# Fitting a nanobody to an acidic helical surface

How does a binder grip a surface where acidic side chains surround a small greasy patch? Burying the patch is favorable, but stripping water from the neighboring carboxylates is costly unless they find new partners. That is the problem at this site on the small subunit of molybdopterin converting factor, from an unclassified member of the Halobacteriales. All structures and binding outcomes here are computed, not measured.

Target: MRWKLFATLAETAGTSKLDVAADSAEPTLREAVDALLVAEPELETQLLDSEGELRSHIHLLCDGEDPFRAADGWETDVAAVDEIALFPPVTGG

Starting nanobody: DVQLQASGGGSVQAGGSLRLSCVASQNISRFRILGWYRQVPGSQRERVALIAGSAIIYAGSVEGRFTISRDNAKNSIYLQMNNLKPEDSAVYYCRASRYEPYWGQGTQVTVSS

Co-folded model of the target and the binder:
Amino acid sequence: MRWKLFATLAETAGTSKLDVAADSAEPTLREAVDALLVAEPELETQLLDSEGELRSHIHLLCDGEDPFRAADGWETDVAAVDEIALFPPVTGG
Amino acid sequence: DVQLQASGGGSVQAGGSLRLSCVASQNISRFRILGWYRQVPGSQRERVALIAGSAIIYAGSVEGRFTISRDNAKNSIYLQMNNLKPEDSAVYYCRASRYEPYWGQGTQVTVSS
């Protein structure tokens, strides 16, 4: 999976672009994010709330589309997705 | 409050094996990221192995020799360390997080040549 990280997320990861290998041929969004987090564990507090859900001001786009609005959220099949983009919260998360 | 108790360290000759254990005071299924770090004096803590869901990553220096695993029924995570080398000598810390990380107290691993 190709990840595109913006602003403070890129600073935390040390890069704005990251390639993360998937363990499954048909990963869900949850699995793809879990793979990102083992590669860059310091992103956890910036991306997830204390319940393990995406923080409300984080925008996640699969090939430019919001899977929580237009697809199955965490259960979205991302096997055909070329790039997932993550945008940090504007101020104070 | 989350507490992590690491154990299983010790002294072993090069080529030997050890199995580290870490027991959590809470159900480990509640954590997103679980794993092991290690530290030698004068250096920063370095990632050894992490699990999140089905995703697993190893440090390149331990890949093929170390295996991380979890047992939710025992609230435990493990690190099987095979073919140990003197450069594997360190204090090994388990880590668990759902949001903020929690750390175990560490267990010393010493590998003599």

Residues are numbered sequentially along each chain, without an antibody numbering scheme. Every swap is in the binder and is made on the running best, which is replaced only when a variant is predicted to bind better.

## Step 1: I33L and A55I

Do I33L and A55I leave predicted binding unchanged? No, it drops sharply. The binder's I33, in CDR1, rests against target L37, P41 and E44, while its A55, in CDR2, sits against target D34, A35 and V38. The variant has no reliable pose. Reshaping one side chain and enlarging the other may spoil a close fit, though either could be responsible.

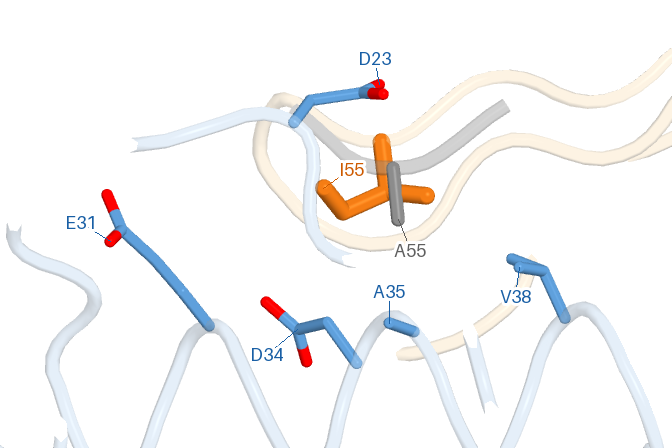
A55I beside target D34, A35 and V38, with the old side chain gray, the new one orange and target residues blue. Each close-up shows one of several predicted models, with close polar atoms joined by dashes; the text follows the consensus of the predictions, so the two can differ.

## Step 2: R95M and S97R

I need a binder at least as good as the running best. Does the R95M, S97R variant clear that bar? No, it is predicted to fall far short. In the binder's CDR3, R95 only grazes target P41, and S97 hydrogen-bonds to target E44. Arginine could pair with that glutamate in principle, but no dependable pose emerges, perhaps because it is too long for serine's place.

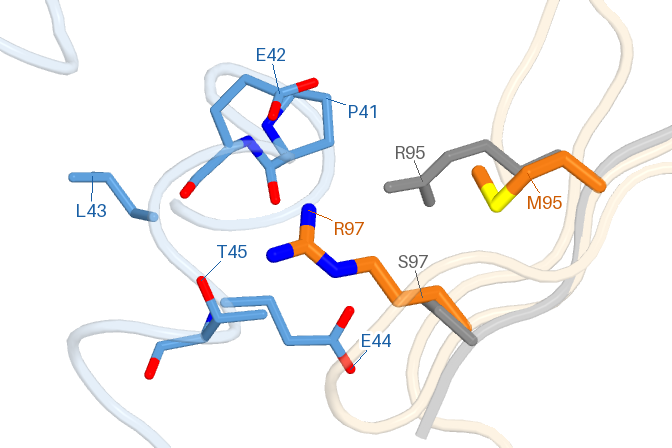
S97R and R95M, laid onto the earlier pose, near target P41, E44 and T45.

## Step 3: I33K and A52R

Is my colleague right that I33K with A52R weakens predicted binding? Yes, and by a wide margin. The binder loses the isoleucine that covers target L37 and P41, and the CDR2 alanine that lies against target D34. The variant cannot be placed with confidence, which suggests that positive charge alone is not enough on this acidic surface.

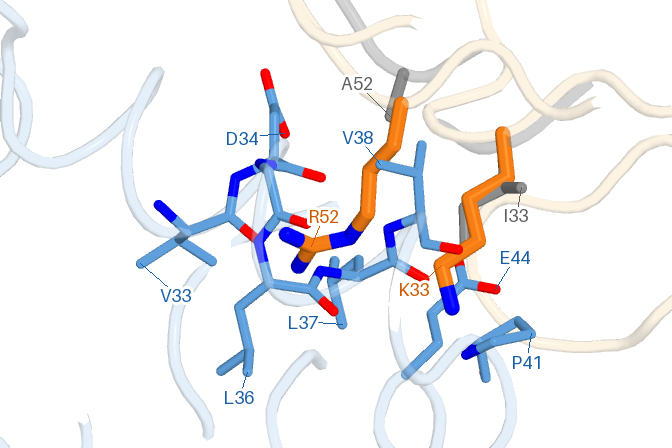
I33K and A52R, laid onto the earlier pose, near target D34, L37, P41 and E44.

## Step 4: S54T and A55P

True or false: S54T with A55P changes predicted binding very little. False; it deteriorates badly. The binder's S54 merely brushes target D23 and E31, whereas its A55 sits directly on the target helix. The variant's pose is uncertain. Proline may distort CDR2, although the threonine could contribute too.

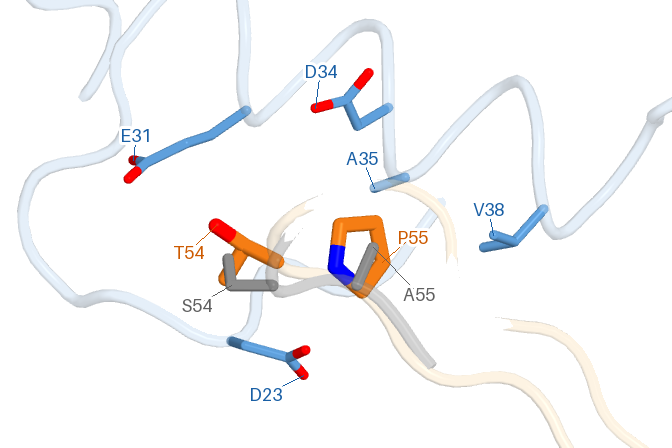
A55P and S54T, laid onto the earlier pose, near target E31, D34, A35 and V38.

## Step 5: R30S and Y99S

Could R30S and Y99S boost affinity? Yes, the prediction improves, and both swaps join the running best. Binder position 30, in CDR1, makes no lasting contact before or after. In CDR3, Y99 lies across target T45, L48, D49 and S50 and hydrogen-bonds to target R55.

S99 keeps the R55 bond and D49 contact, adds a hydrogen bond to the target's L48 backbone, and bonds to target E44 through its own backbone. The smaller residue may let the loop settle closer, although binder R98 loses its bond to the target's S50 backbone. Neither swap is tested alone, so the credit is shared.

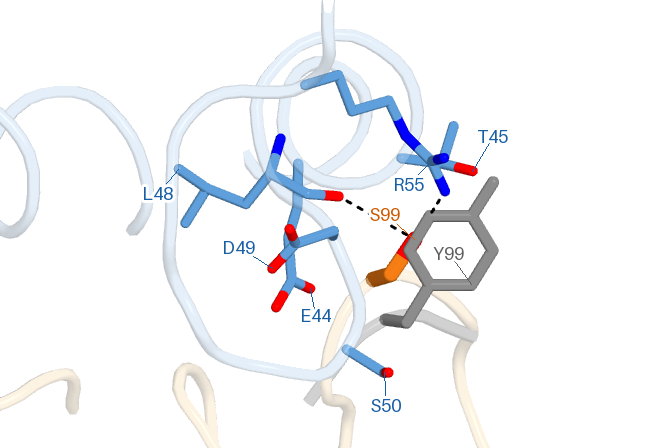
Y99S among target E44, L48, D49 and R55.

## Step 6: S97K and R98T

Is predicted binding the same after S97K and R98T? No, it falls steeply. These swaps remove the binder hydroxyl that bonds to target E44 and the arginine that leans on target S50, and no convincing pose remains. As in step 2, a long cation may be a poor substitute for S97.

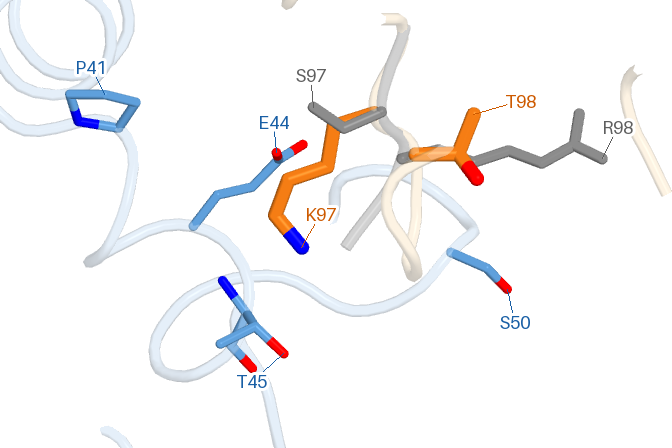
S97K and R98T, laid onto the earlier pose, near target E44, T45 and S50.

## Step 7: I57D and S99Y

Does a variant with I57D and S99Y at least match the running best? No, its predicted binding is weaker. In the binder's CDR2, D57 touches target V38 as isoleucine does, but brings a charge to a nonpolar neighbor. The restored tyrosine lies on target T45, D49 and S50 without serine's hydrogen bonds. Either change could account for the decline.

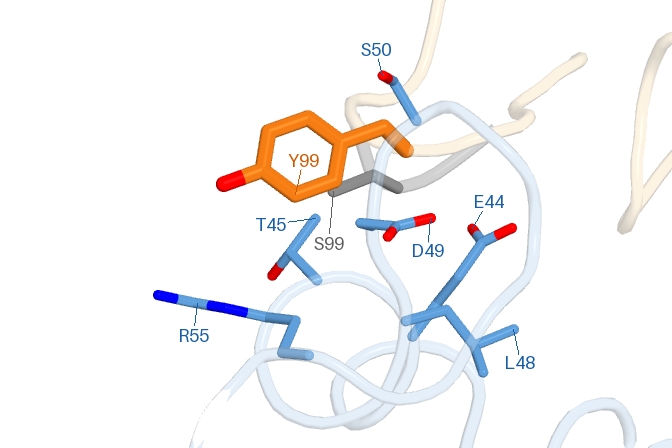
S99Y among target E44, T45, D49, S50 and R55.

## Step 8: R32A

My colleague expects R32A to bind more poorly than the running best. Do the predictions agree? Yes, the loss is large. The binder's R32, in CDR1, forms a salt bridge with target D34 and lies against target R30 despite their like charges. With alanine there is no trustworthy pose. This lone swap suggests that the arginine's bridge and packing outweigh the repulsion.

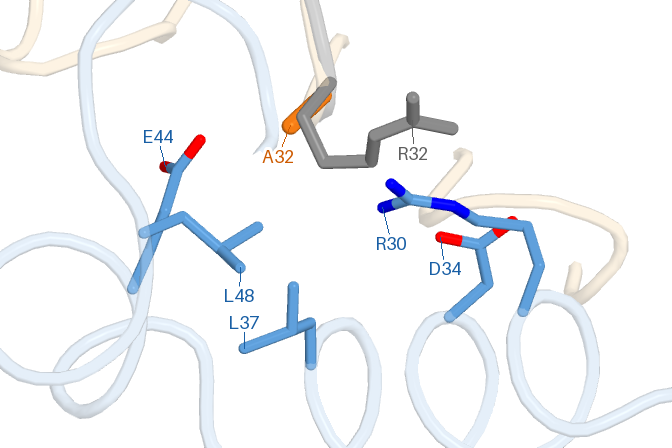
R32A, laid onto the earlier pose, near target R30, D34 and L37.

## Step 9: S29D and A52S

True or false: S29D with A52S makes little difference to predicted binding. False; it improves, and both swaps are kept. Binder position 29, in CDR1, has no steady contact in either form. S52 stays against target D34 and adds a hydrogen bond to it, while binder R32 gains contact with target L37. A small hydroxyl that satisfies the carboxylate is a plausible explanation, though S29D may also help.

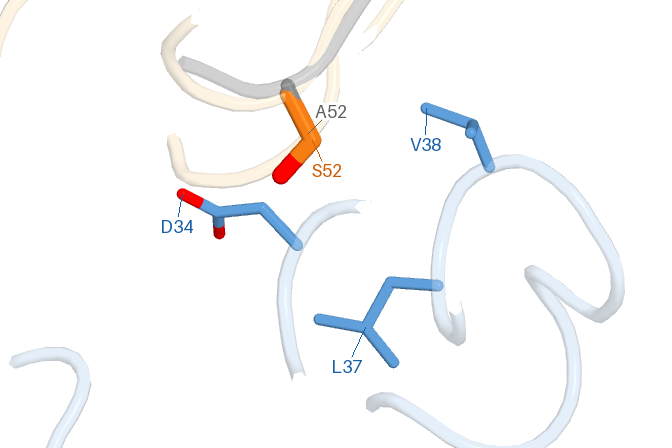
A52S beside target D34, L37 and V38.

## Step 10: L50I and I56T

Might L50I and I56T strengthen binding? No, they are predicted to weaken it greatly. In CDR2, the binder's L50 covers target V38 and P41, while its I56 hardly reaches target D23. The variant finds no settled pose. Moving leucine's branch nearer the backbone may spoil the packing, but the threonine could instead disturb the loop.

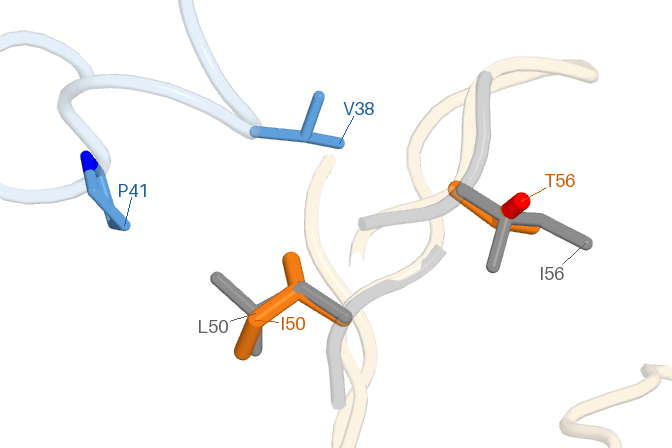
L50I and I56T, with target V38 and P41.

## Step 11: G53R and S97Y

Do G53R and S97Y leave predicted binding where it is? No, it goes down a long way. The binder's G53, in CDR2, skims target D34, and its S97 bonds to target E44. Both replacements are far bulkier, so crowding may be why the variant cannot be positioned reliably.

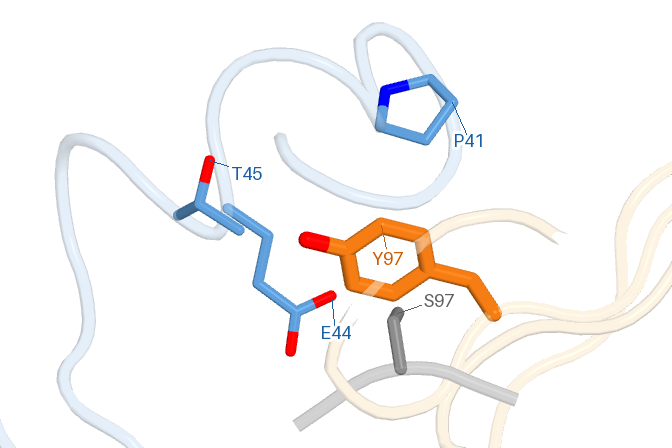
S97Y near target P41, E44 and T45.

## Step 12: G53D and I57E

Is the G53D, I57E variant at least as good as the running best? No, it is predicted to be far worse. Binder D53 makes no steady contact, and E57 still touches target V38. Binder S54 gains contact with target E31, but the S52 bond to target D34 is lost, as is the packing of binder R32 on target L37 and binder I33 on target P41. The added acids may be repelled by the acidic helix, shifting the fit.

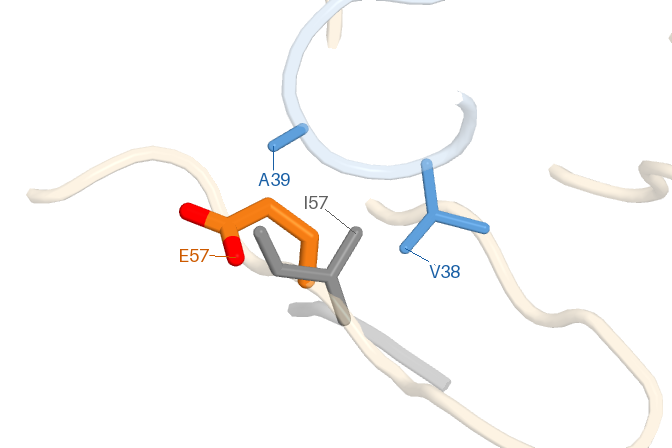
I57E beside target V38 and A39.

## Step 13: I57N

Is it true, as my colleague thinks, that I57N lowers predicted affinity? No, it raises it, and this variant becomes the running best. Binder N57 still lies against target V38, and binder R32 gains contact with target E44. Position 57 evidently need not be greasy, and a neutral amide avoids the charge tried in steps 7 and 12. The contacts do not fully explain the gain.

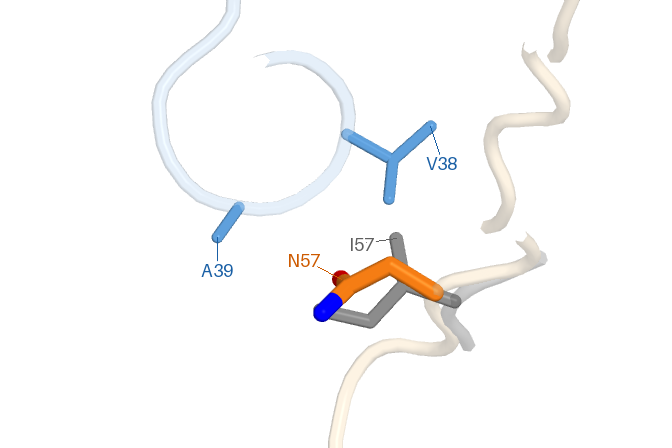
I57N beside target V38 and A39.

## Step 14: R32H

True or false: R32H has little effect on predicted binding. False; it worsens greatly. The binder's R32 bridges to target D34 and runs along target R30, L37, E44 and L48. Histidine, shorter and mostly neutral, touches target L48 and G52 and bonds to the G52 backbone. Binder R95 gains a salt bridge with target E44, but binder S99 loses its hold on target E44, L48 and D49. As with alanine, arginine's reach and charge seem to be missed.

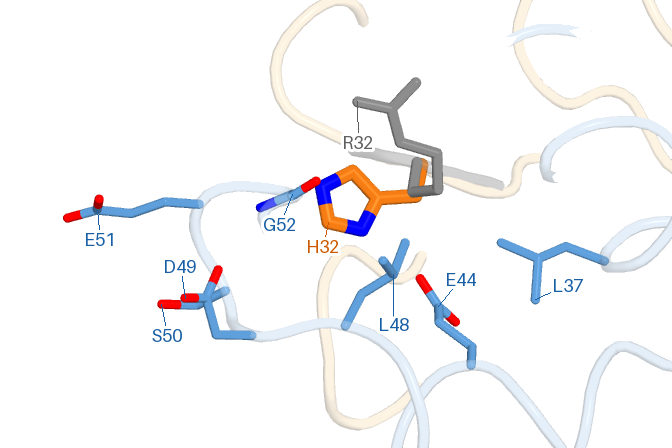
R32H near target L37, E44, L48 and G52.

## Step 15: I56P

Could I56P tighten binding? No, a large loss is predicted. The binder's I56 makes only glancing contact with target D23 and V38, yet the variant has no credible pose. Lost contacts hardly explain that; proline may disrupt the backbone that positions its CDR2 neighbors.

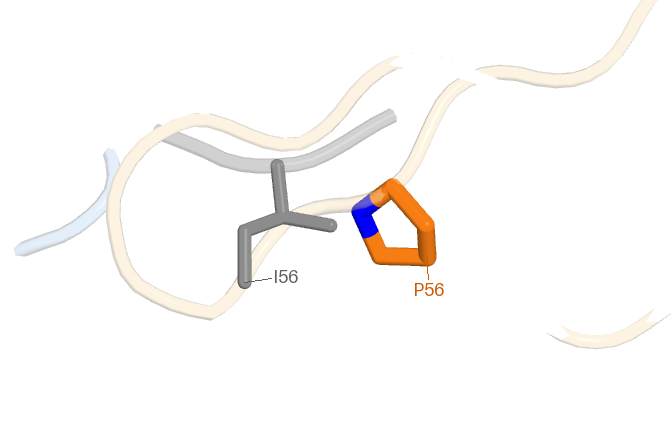
I56P, with no target residue close enough to be drawn.

## Step 16: I33H

Does I33H leave predicted binding intact? No, it declines severely. The binder's I33 fits against target L37, P41 and E44, and with histidine no clear pose is found. A flat, polar ring probably suits this spot less well than isoleucine's branched hydrocarbon.

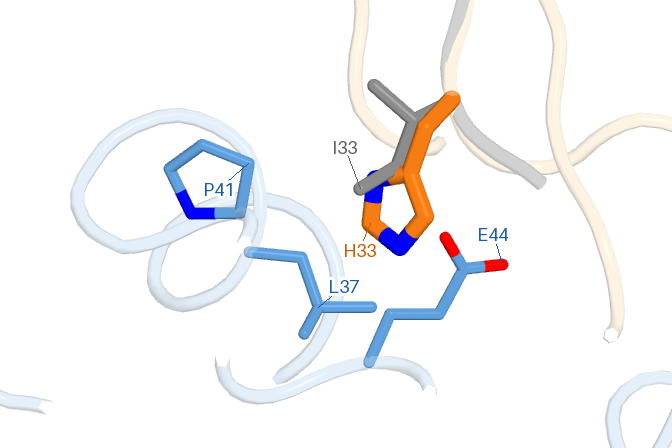
I33H, laid onto the earlier pose, near target L37, P41 and E44.

## What does this target want from a binder?

The best design overall comes from step 13 and carries S29D, R30S, A52S, I57N and Y99S. It has a confidently modelled interface and is predicted to bind far better than the start.

Final nanobody: DVQLQASGGGSVQAGGSLRLSCVASQNIDSFRILGWYRQVPGSQRERVALISGSAINYAGSVEGRFTISRDNAKNSIYLQMNNLKPEDSAVYYCRASRSEPYWGQGTQVTVSS

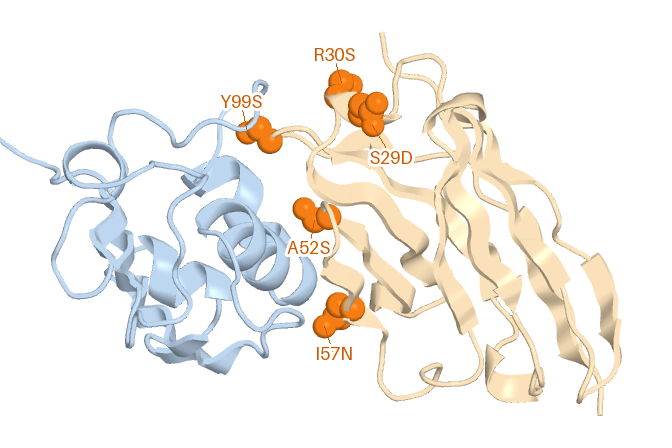
The final complex, with the target pale blue, the binder pale orange and side chains that differ from the start as orange spheres.

The predictions favor a close-fitting nonpolar center, with binder I33, L50 and A55 covering target L37, V38 and P41. They favor arginine at binder position 32, reaching target D34, and a neutral asparagine at binder position 57, beside target V38. The binder's framework R47, never varied, bonds to the backbone of target V38 and A39.

Around this center they favor small hydrogen-bonding side chains: binder S52 for target D34, S97 for target E44, and S99 for the target's L48 backbone and R55. These preferences, like those for L50 and A55, rest on paired swaps and are less certain.

In the binder, the predictions argue against replacing R32 or I33, putting proline into CDR2, and adding bulk at positions 52, 53, 55 or 97. They also discourage extra acids in CDR2. Even on this acidic target, no variant that adds lysine or arginine is predicted to bind better.